# Designing a minibinder against a Marinobacter nucleotidyltransferase domain

A tyrosine stands out at this site, its ring carried on a helix among leucines and charged side chains. The site continues from that helix across a β-sheet bearing two aspartates. The target was a nucleotidyltransferase domain-containing protein from Marinobacter, possibly just one domain of it, and the binder had 67 residues forming two helices and an N-terminal loop.

Target sequence: MNFGHIIKKMKTEIESCLSGKSNLLAVYGFGSFFRGSNSYSDIDLLVVCRDNSDDALELYYHVLRNLHFKEISTDVPIDITFLSLSEFESQPLRDMAELVPLWRHQ

Starting binder: MKEIKFTKKEREKLMKKIRQKLSSLINFYNNEGKGLPKEEVYEKMDEIKKKARDSIFDYLEEIQKKQ

Predicted starting complex, target first:
């Protein structure tokens, strides 16, 4: 299964997990897996939320419990980095991380 | 992982850890990372991410054991 096909399936699984979560704005992939490395040790997701409210923790925990990528070994953890929208818009991590868009709130 | 209802103290500590992860990455990018080759930047960012993730997961396991 090629990388592009895996990404397409991951997008579907993210949509299934996150539909209806009003505080969630976007999810991007970054890190070694999304750079195409064969030596990745986790799946890195950048999760952009509307704000830093208590809902962000519940969203974080919801993703950890319910998001699974069938194409990836269950021994590979999902590693989440949270940002508010204002932090995402102002911070330089975007330039270094080479983000892969995976999901966006409609 | 089972549903957990977090106490106020647990919520504050988890949010602090989640926010520290971001702060550590930003601090690295703005300081140490500016002068490094891309491969070293990626390696260091992976170290920062792993350390933060391990800290969060260890605390989540601790909370879950109390349920």
């Amino acid at each position: 299964m090629n990388f592009g096909h895996i990404i397409k399936k991951m997008k579907t699984e993210i949509e299934s997990c996150l539909s209806g979560k009003s505080n969630l704005l976007a999810v991007y992939g970054f890190g070694s897996f999304f750079r195409g490395s064969n030596s990745y040790s986790d799946i890195d997701l950048l999760v952009v939320c509307r704000d830093n409210s208590d809902d962000a923790l519940e969203l974080y925990y919801h993703v950890l419990r319910n998001l699974h990528f069938k194409e990836i070994s269950t021994d590979v953890p999902i590693d989440i980095t949270f940002l508010s929208l204002s932090e995402f818009e102002s911070q330089p991590l975007r330039d270094m991380a080479e983000l892969v868009p995976l999901w966006r709130h409609q | 992982m089972k549903e957990i209802k977090f106490t106020k103290k647990e919520r504050e500590k988890l949010m602090k850890k989640i926010r520290q992860k971001l702060s550590s990455l930003i601090n690295f990018y703005n300081n140490e990372g500016k002068g490094l080759p891309k491969e070293e930047v990626y390696e260091k960012m992976d170290e920062i991410k792993k350390k933060a993730r391990d800290s969060i997961f260890d605390y989540l396991e601790e909370i879950q054991k109390k349920q």

All structures and binding effects here were computed, so they are plausible estimates rather than measurements. Each mutant was made from, and compared with, the best binder up to that point, called the working design. Mutations always refer to the binder.

## 1. Met1Glu/Arg11Met

Met1Glu/Arg11Met probably impaired binding severely. In the binder's loop, Met1 had lain against target Tyr61 and Arg65. On its first helix, Arg11 had formed a salt bridge with target Glu58, hydrogen-bonded to the Asp54 backbone and touched Leu57. Methionine cannot replace those polar links, but the mutant could not be placed reliably on the target, and neither mutation could be blamed alone.

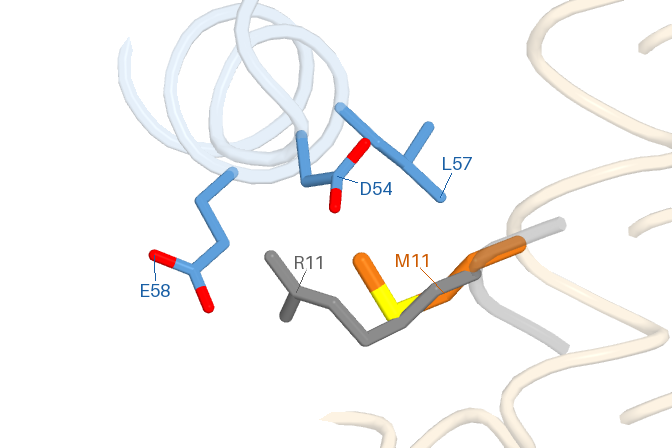
Arg11Met beside target Asp54, Leu57 and Glu58, with the old side chain gray, the new one orange and target residues blue. These views use one predicted model apiece and draw its polar contacts as dashes; the text counts only contacts that most of the models share.

## 2. Met1Gln/Lys21His

The predicted verdict on Met1Gln/Lys21His was much weaker binding. Binder Lys21, on the first helix, had reached the target's sheet, pairing with Asp79 and hydrogen-bonding to Thr81 and the Ile80 backbone. Histidine is shorter and mostly uncharged, so it plausibly could not do the same. No dependable bound arrangement emerged, however, and Met1 had also changed.

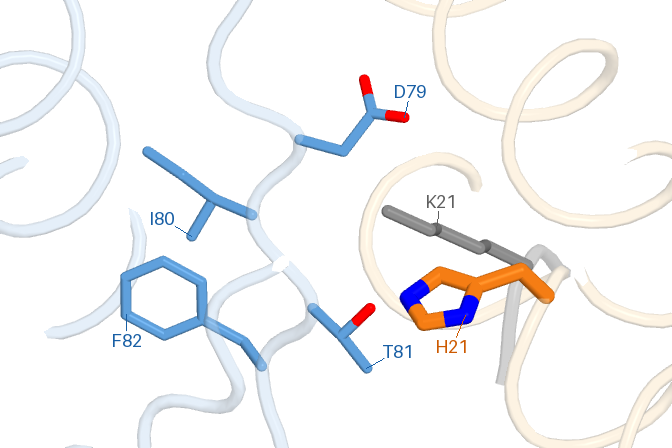
Lys21His near target Asp79, Ile80, Thr81 and Phe82.

## 3. Lys21Arg/Lys49Arg

Lys21Arg/Lys49Arg likely made a looser binder than the working design. Binder Arg21 kept the links to target Asp79 and Ile80 but lost Thr81. On the binder's second helix, Arg49 preserved the lysine's contact with target Phe30 and salt bridge to Asp44, but brought its charge close to target Arg35. Either the lost contact or the repulsion could explain why keeping both positive charges was not enough.

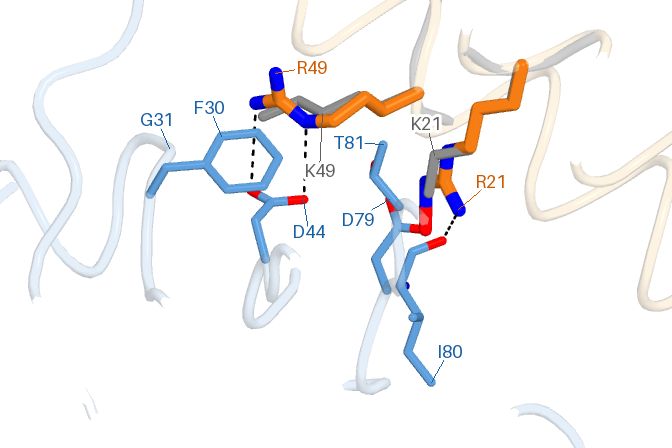
Lys21Arg and Lys49Arg among target Phe30, Asp44, Asp79, Ile80 and Thr81.

## 4. Gln64Glu

For the Gln64Glu mutant, the predicted affinity improved. The glutamine, near the end of the binder's second helix, had made no lasting contact. Glutamate formed a salt bridge with target Arg65 and both hydrogen-bonded to and rested against Tyr61. Adding a complementary charge with little change in shape apparently outweighed the loss of several contacts from binder Met1 and Lys2. This mutant became the working design.

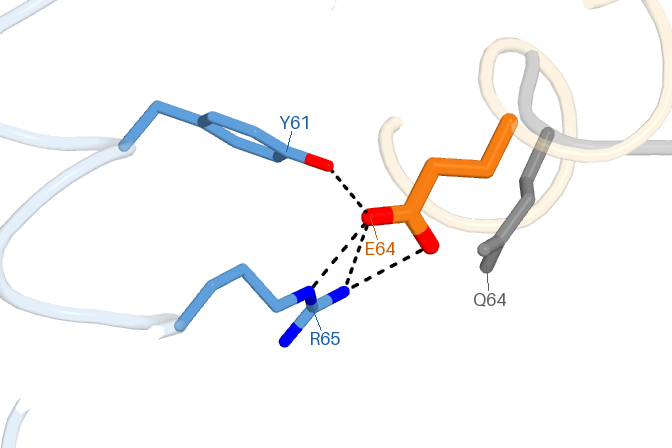
Gln64Glu next to target Tyr61 and Arg65.

## 5. Asn30Ser

With Asn30Ser, the modelled complex appeared about as stable as before. Both side chains, on the binder's first helix, only grazed target Pro92, so there was probably little to gain or lose. The working design kept its asparagine.

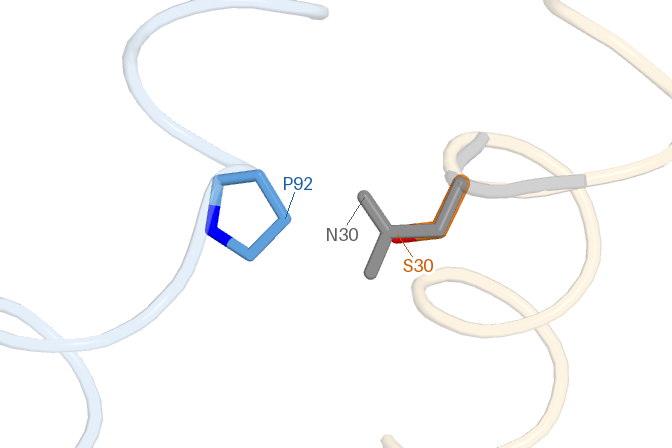
Asn30Ser beside target Pro92.

## 6. Ala52Tyr/Phe57Leu

The computed effect of Ala52Tyr/Phe57Leu on binding was an improvement. Both positions lay on the binder's second helix. Residue 52 had no persistent target contact as either alanine or tyrosine, while binder Leu57 sat against target Leu64 as the phenylalanine had. The contacts did not explain the gain, and the two mutations were carried forward together.

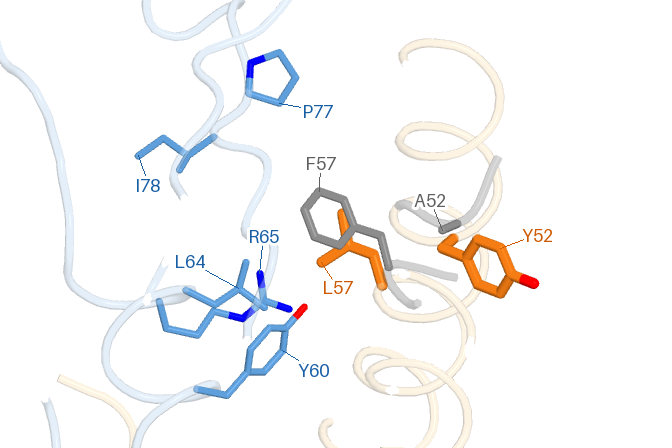
Ala52Tyr and Phe57Leu with target Tyr60, Leu64, Arg65, Pro77 and Ile78.

## 7. Leu22Met/Glu64Gly

Leu22Met/Glu64Gly probably weakened binding greatly. On the binder's first helix, Met22 retained target Leu83 and traded Glu87 for Leu93. Binder Gly64 gave up every link to target Tyr61 and Arg65, and although Met1 settled against those residues, it evidently did not compensate. Losing the glutamate for a residue that also destabilizes helices seemed the likelier cause, though the methionine may have contributed.

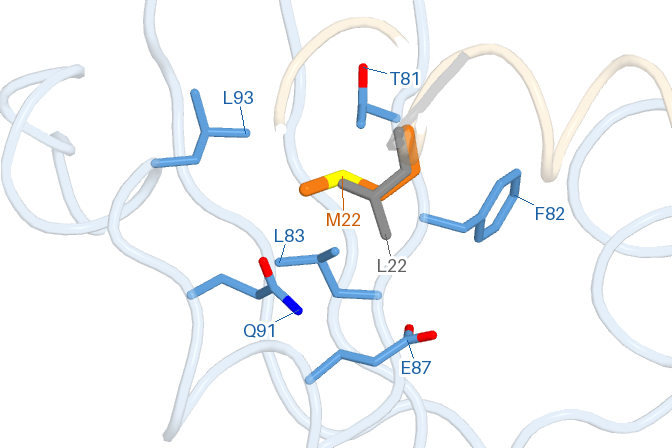
Leu22Met near target Phe82, Leu83, Glu87 and Leu93.

## 8. Arg19Lys

The predicted verdict on Arg19Lys was stronger binding. From the binder's first helix, the lysine preserved the hydrogen bond to target Asn52 and the salt bridge to Glu87. It lost a hydrogen bond to the target's Phe82 backbone but now lay against Glu87. Elsewhere, binder Glu3 gained a hydrogen bond to target His62, and binder Phe6 reached target Glu58. The slimmer side chain may have fitted better, and it entered the working design.

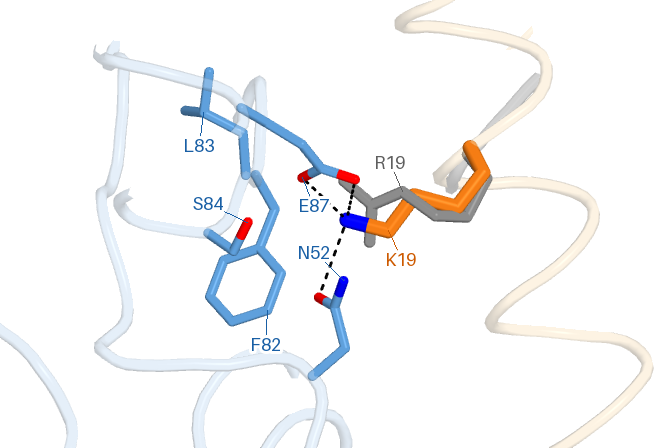
Arg19Lys among target Asn52, Phe82 and Glu87.

## 9. Phe6Tyr/Leu25Ile

Phe6Tyr/Leu25Ile likely made the binder tighter. In its loop, Tyr6 stayed against target Leu57 and Glu58, left Tyr61 and added a hydrogen bond to the Leu57 backbone, presumably through its hydroxyl. On the first helix, Ile25 settled on target Thr81, which the leucine had only brushed, while binder Lys21 ceased to lean on that threonine. Either mutation could have supplied the gain, and both were kept.

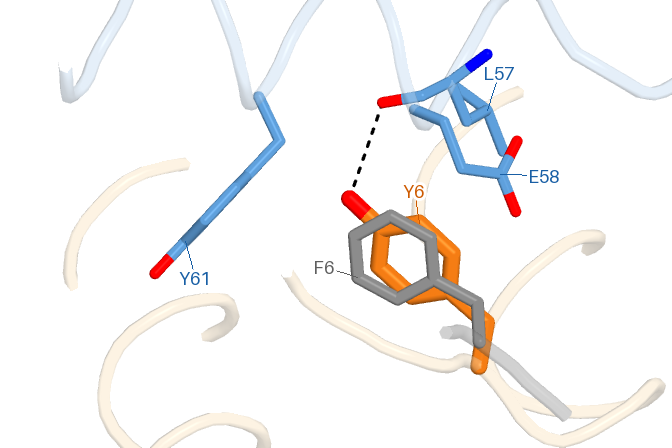
Phe6Tyr beside target Leu57, Glu58 and Tyr61.

## 10. Lys21Gln/Leu22Ser

For the Lys21Gln/Leu22Ser mutant, the computed affinity fell sharply. Binder Gln21 lost the salt bridge to target Asp79 and scarcely reached Ile80. Binder Ser22 found a hydrogen bond to the target's Phe82 backbone but gave up the leucine's packing against Leu83 and Glu87. One new polar link was apparently poor payment for a charge pair and a hydrophobic contact, and the binder's loop lost contacts too.

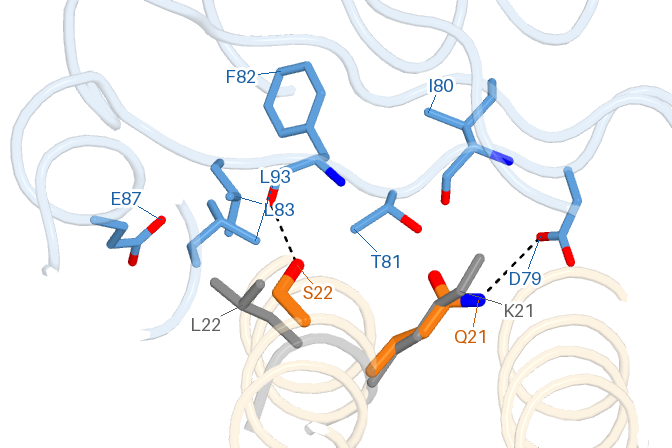
Lys21Gln and Leu22Ser facing target Asp79, Ile80, Phe82, Leu83 and Glu87.

## 11. Lys49Ala

Carrying Lys49Ala, the modelled complex appeared far less stable. The binder's lysine had laid its chain against target Phe30 and paired its charge with Asp44, and alanine could offer neither the reach nor the charge. This single mutation left no trustworthy binding geometry, suggesting that Lys49 was an anchor.

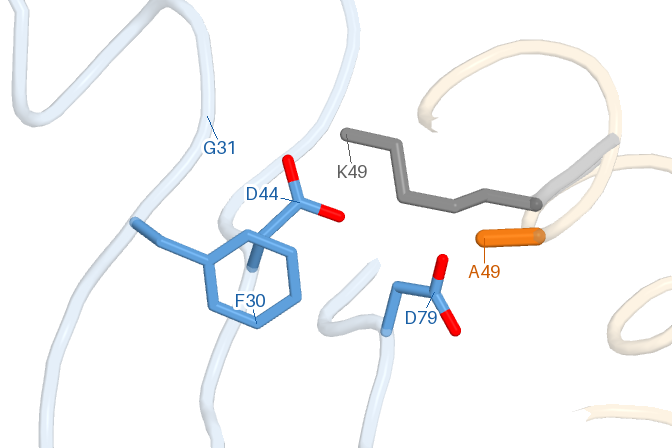
Lys49Ala near target Phe30, Gly31, Asp44 and Asp79.

## 12. Glu64Lys

The predicted effect of Glu64Lys on binding was a large reduction. The binder's lysine held neither target Tyr61 nor Arg65, and binder Lys2 and Tyr6 lost contacts as well. Reversing the charge presumably replaced attraction to Arg65 with repulsion. With the earlier gain over glutamine, this pointed to a preference for negative charge here.

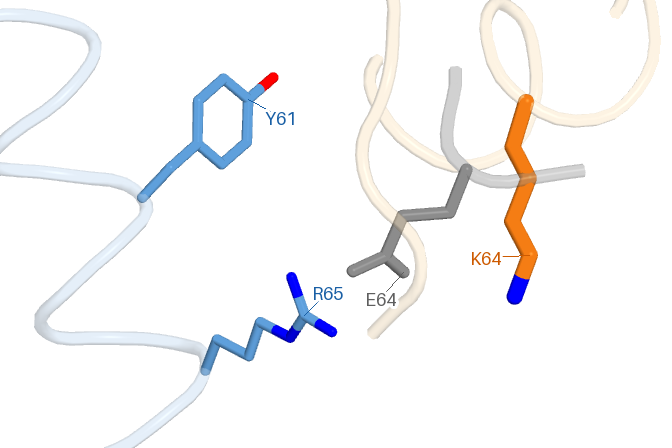
Glu64Lys beside target Tyr61 and Arg65.

## 13. Lys49Tyr

Lys49Tyr probably impaired binding severely. A tyrosine might in principle pack against target Phe30, but it cannot form a salt bridge with Asp44, and the mutant had no reliable placement. Since both a small and a large neutral residue fared badly, the positive charge of binder Lys49 seemed to matter more than bulk.

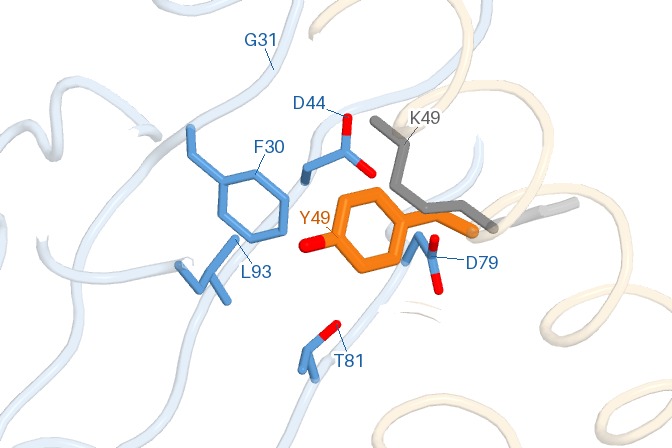
Lys49Tyr among target Phe30, Asp44, Asp79 and Thr81.

## 14. Lys21Glu/Glu64Tyr

The computed verdict on Lys21Glu/Glu64Tyr was far weaker binding. Binder Glu21 put an acid where lysine had paired with target Asp79, and binder Tyr64 removed the charge that had paired with target Arg65. Losing both salt bridges was a plausible cause, but the bound arrangement was too uncertain to read, and their shares could not be separated.

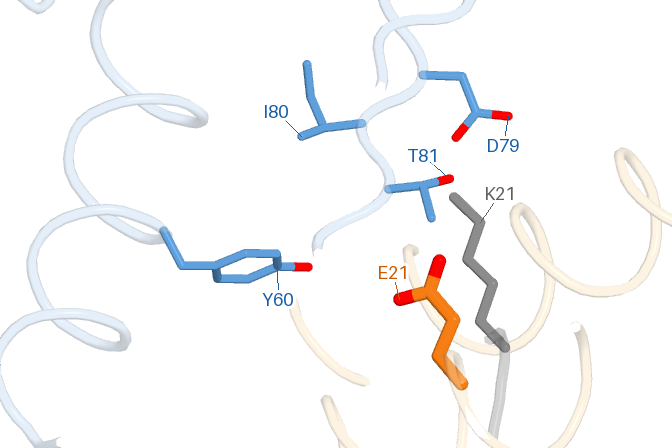
Lys21Glu near target Tyr60, Asp79, Ile80 and Thr81.

## 15. Lys2Glu

Lys2Glu likely loosened binding. In the working design, binder Lys2 had rested against target Arg65 and made a backbone hydrogen bond to Asn66. Despite the nearby arginine, glutamate formed no salt bridge and only skimmed target Tyr61 and Asn66. Binder Met1 also left target His62, and binder Tyr6 left target Leu57, suggesting that the whole loop had shifted.

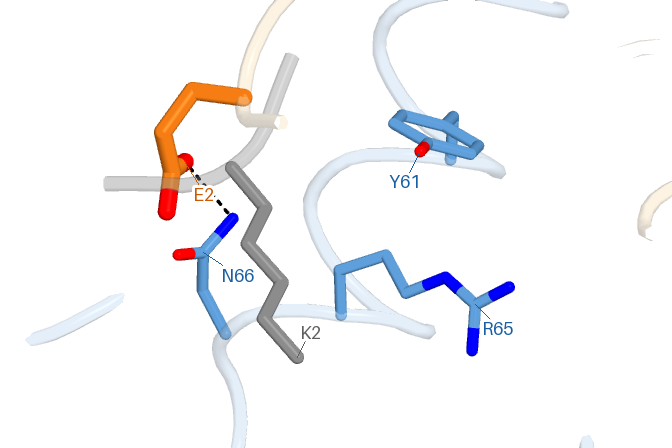
Lys2Glu with target Tyr61, Arg65 and Asn66.

## 16. Ile25Thr/Tyr29Phe

For the Ile25Thr/Tyr29Phe mutant, the predicted affinity declined steeply. On the binder's first helix, Phe29 kept the tyrosine's contacts with target Leu93 and Met96, whereas the smaller, more polar Thr25 lost target Thr81 and hardly met Leu93. That made position 25 the stronger suspect, though it was not changed alone and the binder's loop also lost contacts.

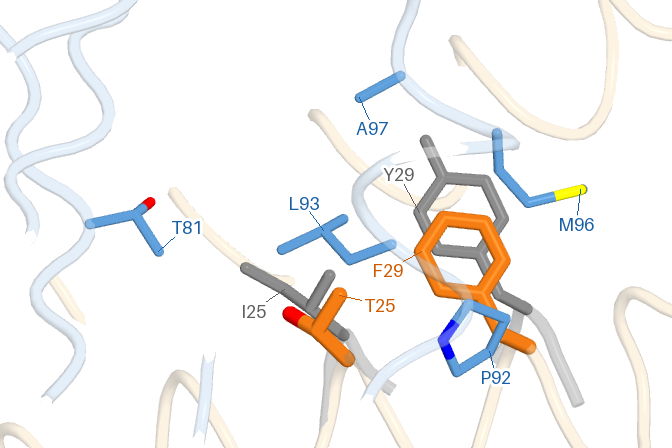
Ile25Thr and Tyr29Phe near target Thr81, Pro92, Leu93 and Met96.

## The resulting design

The best design was mutant 9, carrying Phe6Tyr/Arg19Lys/Leu25Ile/Ala52Tyr/Phe57Leu/Gln64Glu. Its interface was modelled with confidence, and it was predicted to bind far better than the starting binder.

Final binder: MKEIKYTKKEREKLMKKIKQKLSSIINFYNNEGKGLPKEEVYEKMDEIKKKYRDSILDYLEEIEKKQ

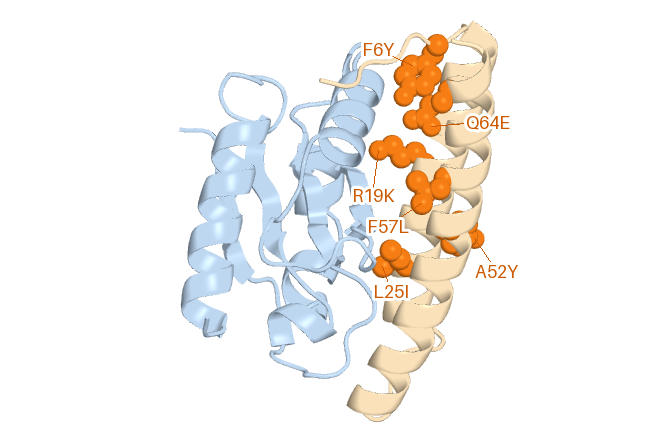
The whole final complex, with the target pale blue, the binder pale orange and side chains that differ from the start as orange spheres.

## What this target wants from a binder

The predictions favored well-placed charges. The clearest cases, each supported by single mutations, were binder Lys49 against target Phe30 and Asp44, binder Glu64 against target Tyr61 and Arg65, and lysine over arginine at binder position 19, facing target Asn52 and Glu87. They also favored keeping binder Lys21 at target Asp79 and binder Arg11 at target Glu58, although these were only changed alongside other residues.

Between the charges, the models favored hydrophobic side chains: binder Leu22 on target Leu83, binder Ile25 on target Thr81 and binder Leu57 on target Leu64, with binder Tyr6 both packing and hydrogen-bonding at target Leu57. That evidence came from paired mutations. Binder Leu14, Met15 and Ile18 covered target Leu57, Tyr60 and Phe82 but were never varied, while binder position 30 accepted either asparagine or serine.

The predictions argued against neutral residues at binder position 49, loss or reversal of the charge at 64, and glutamate at 2. More tentatively, they disfavored any of the tried replacements for Lys21 and small polar residues at 22 or 25.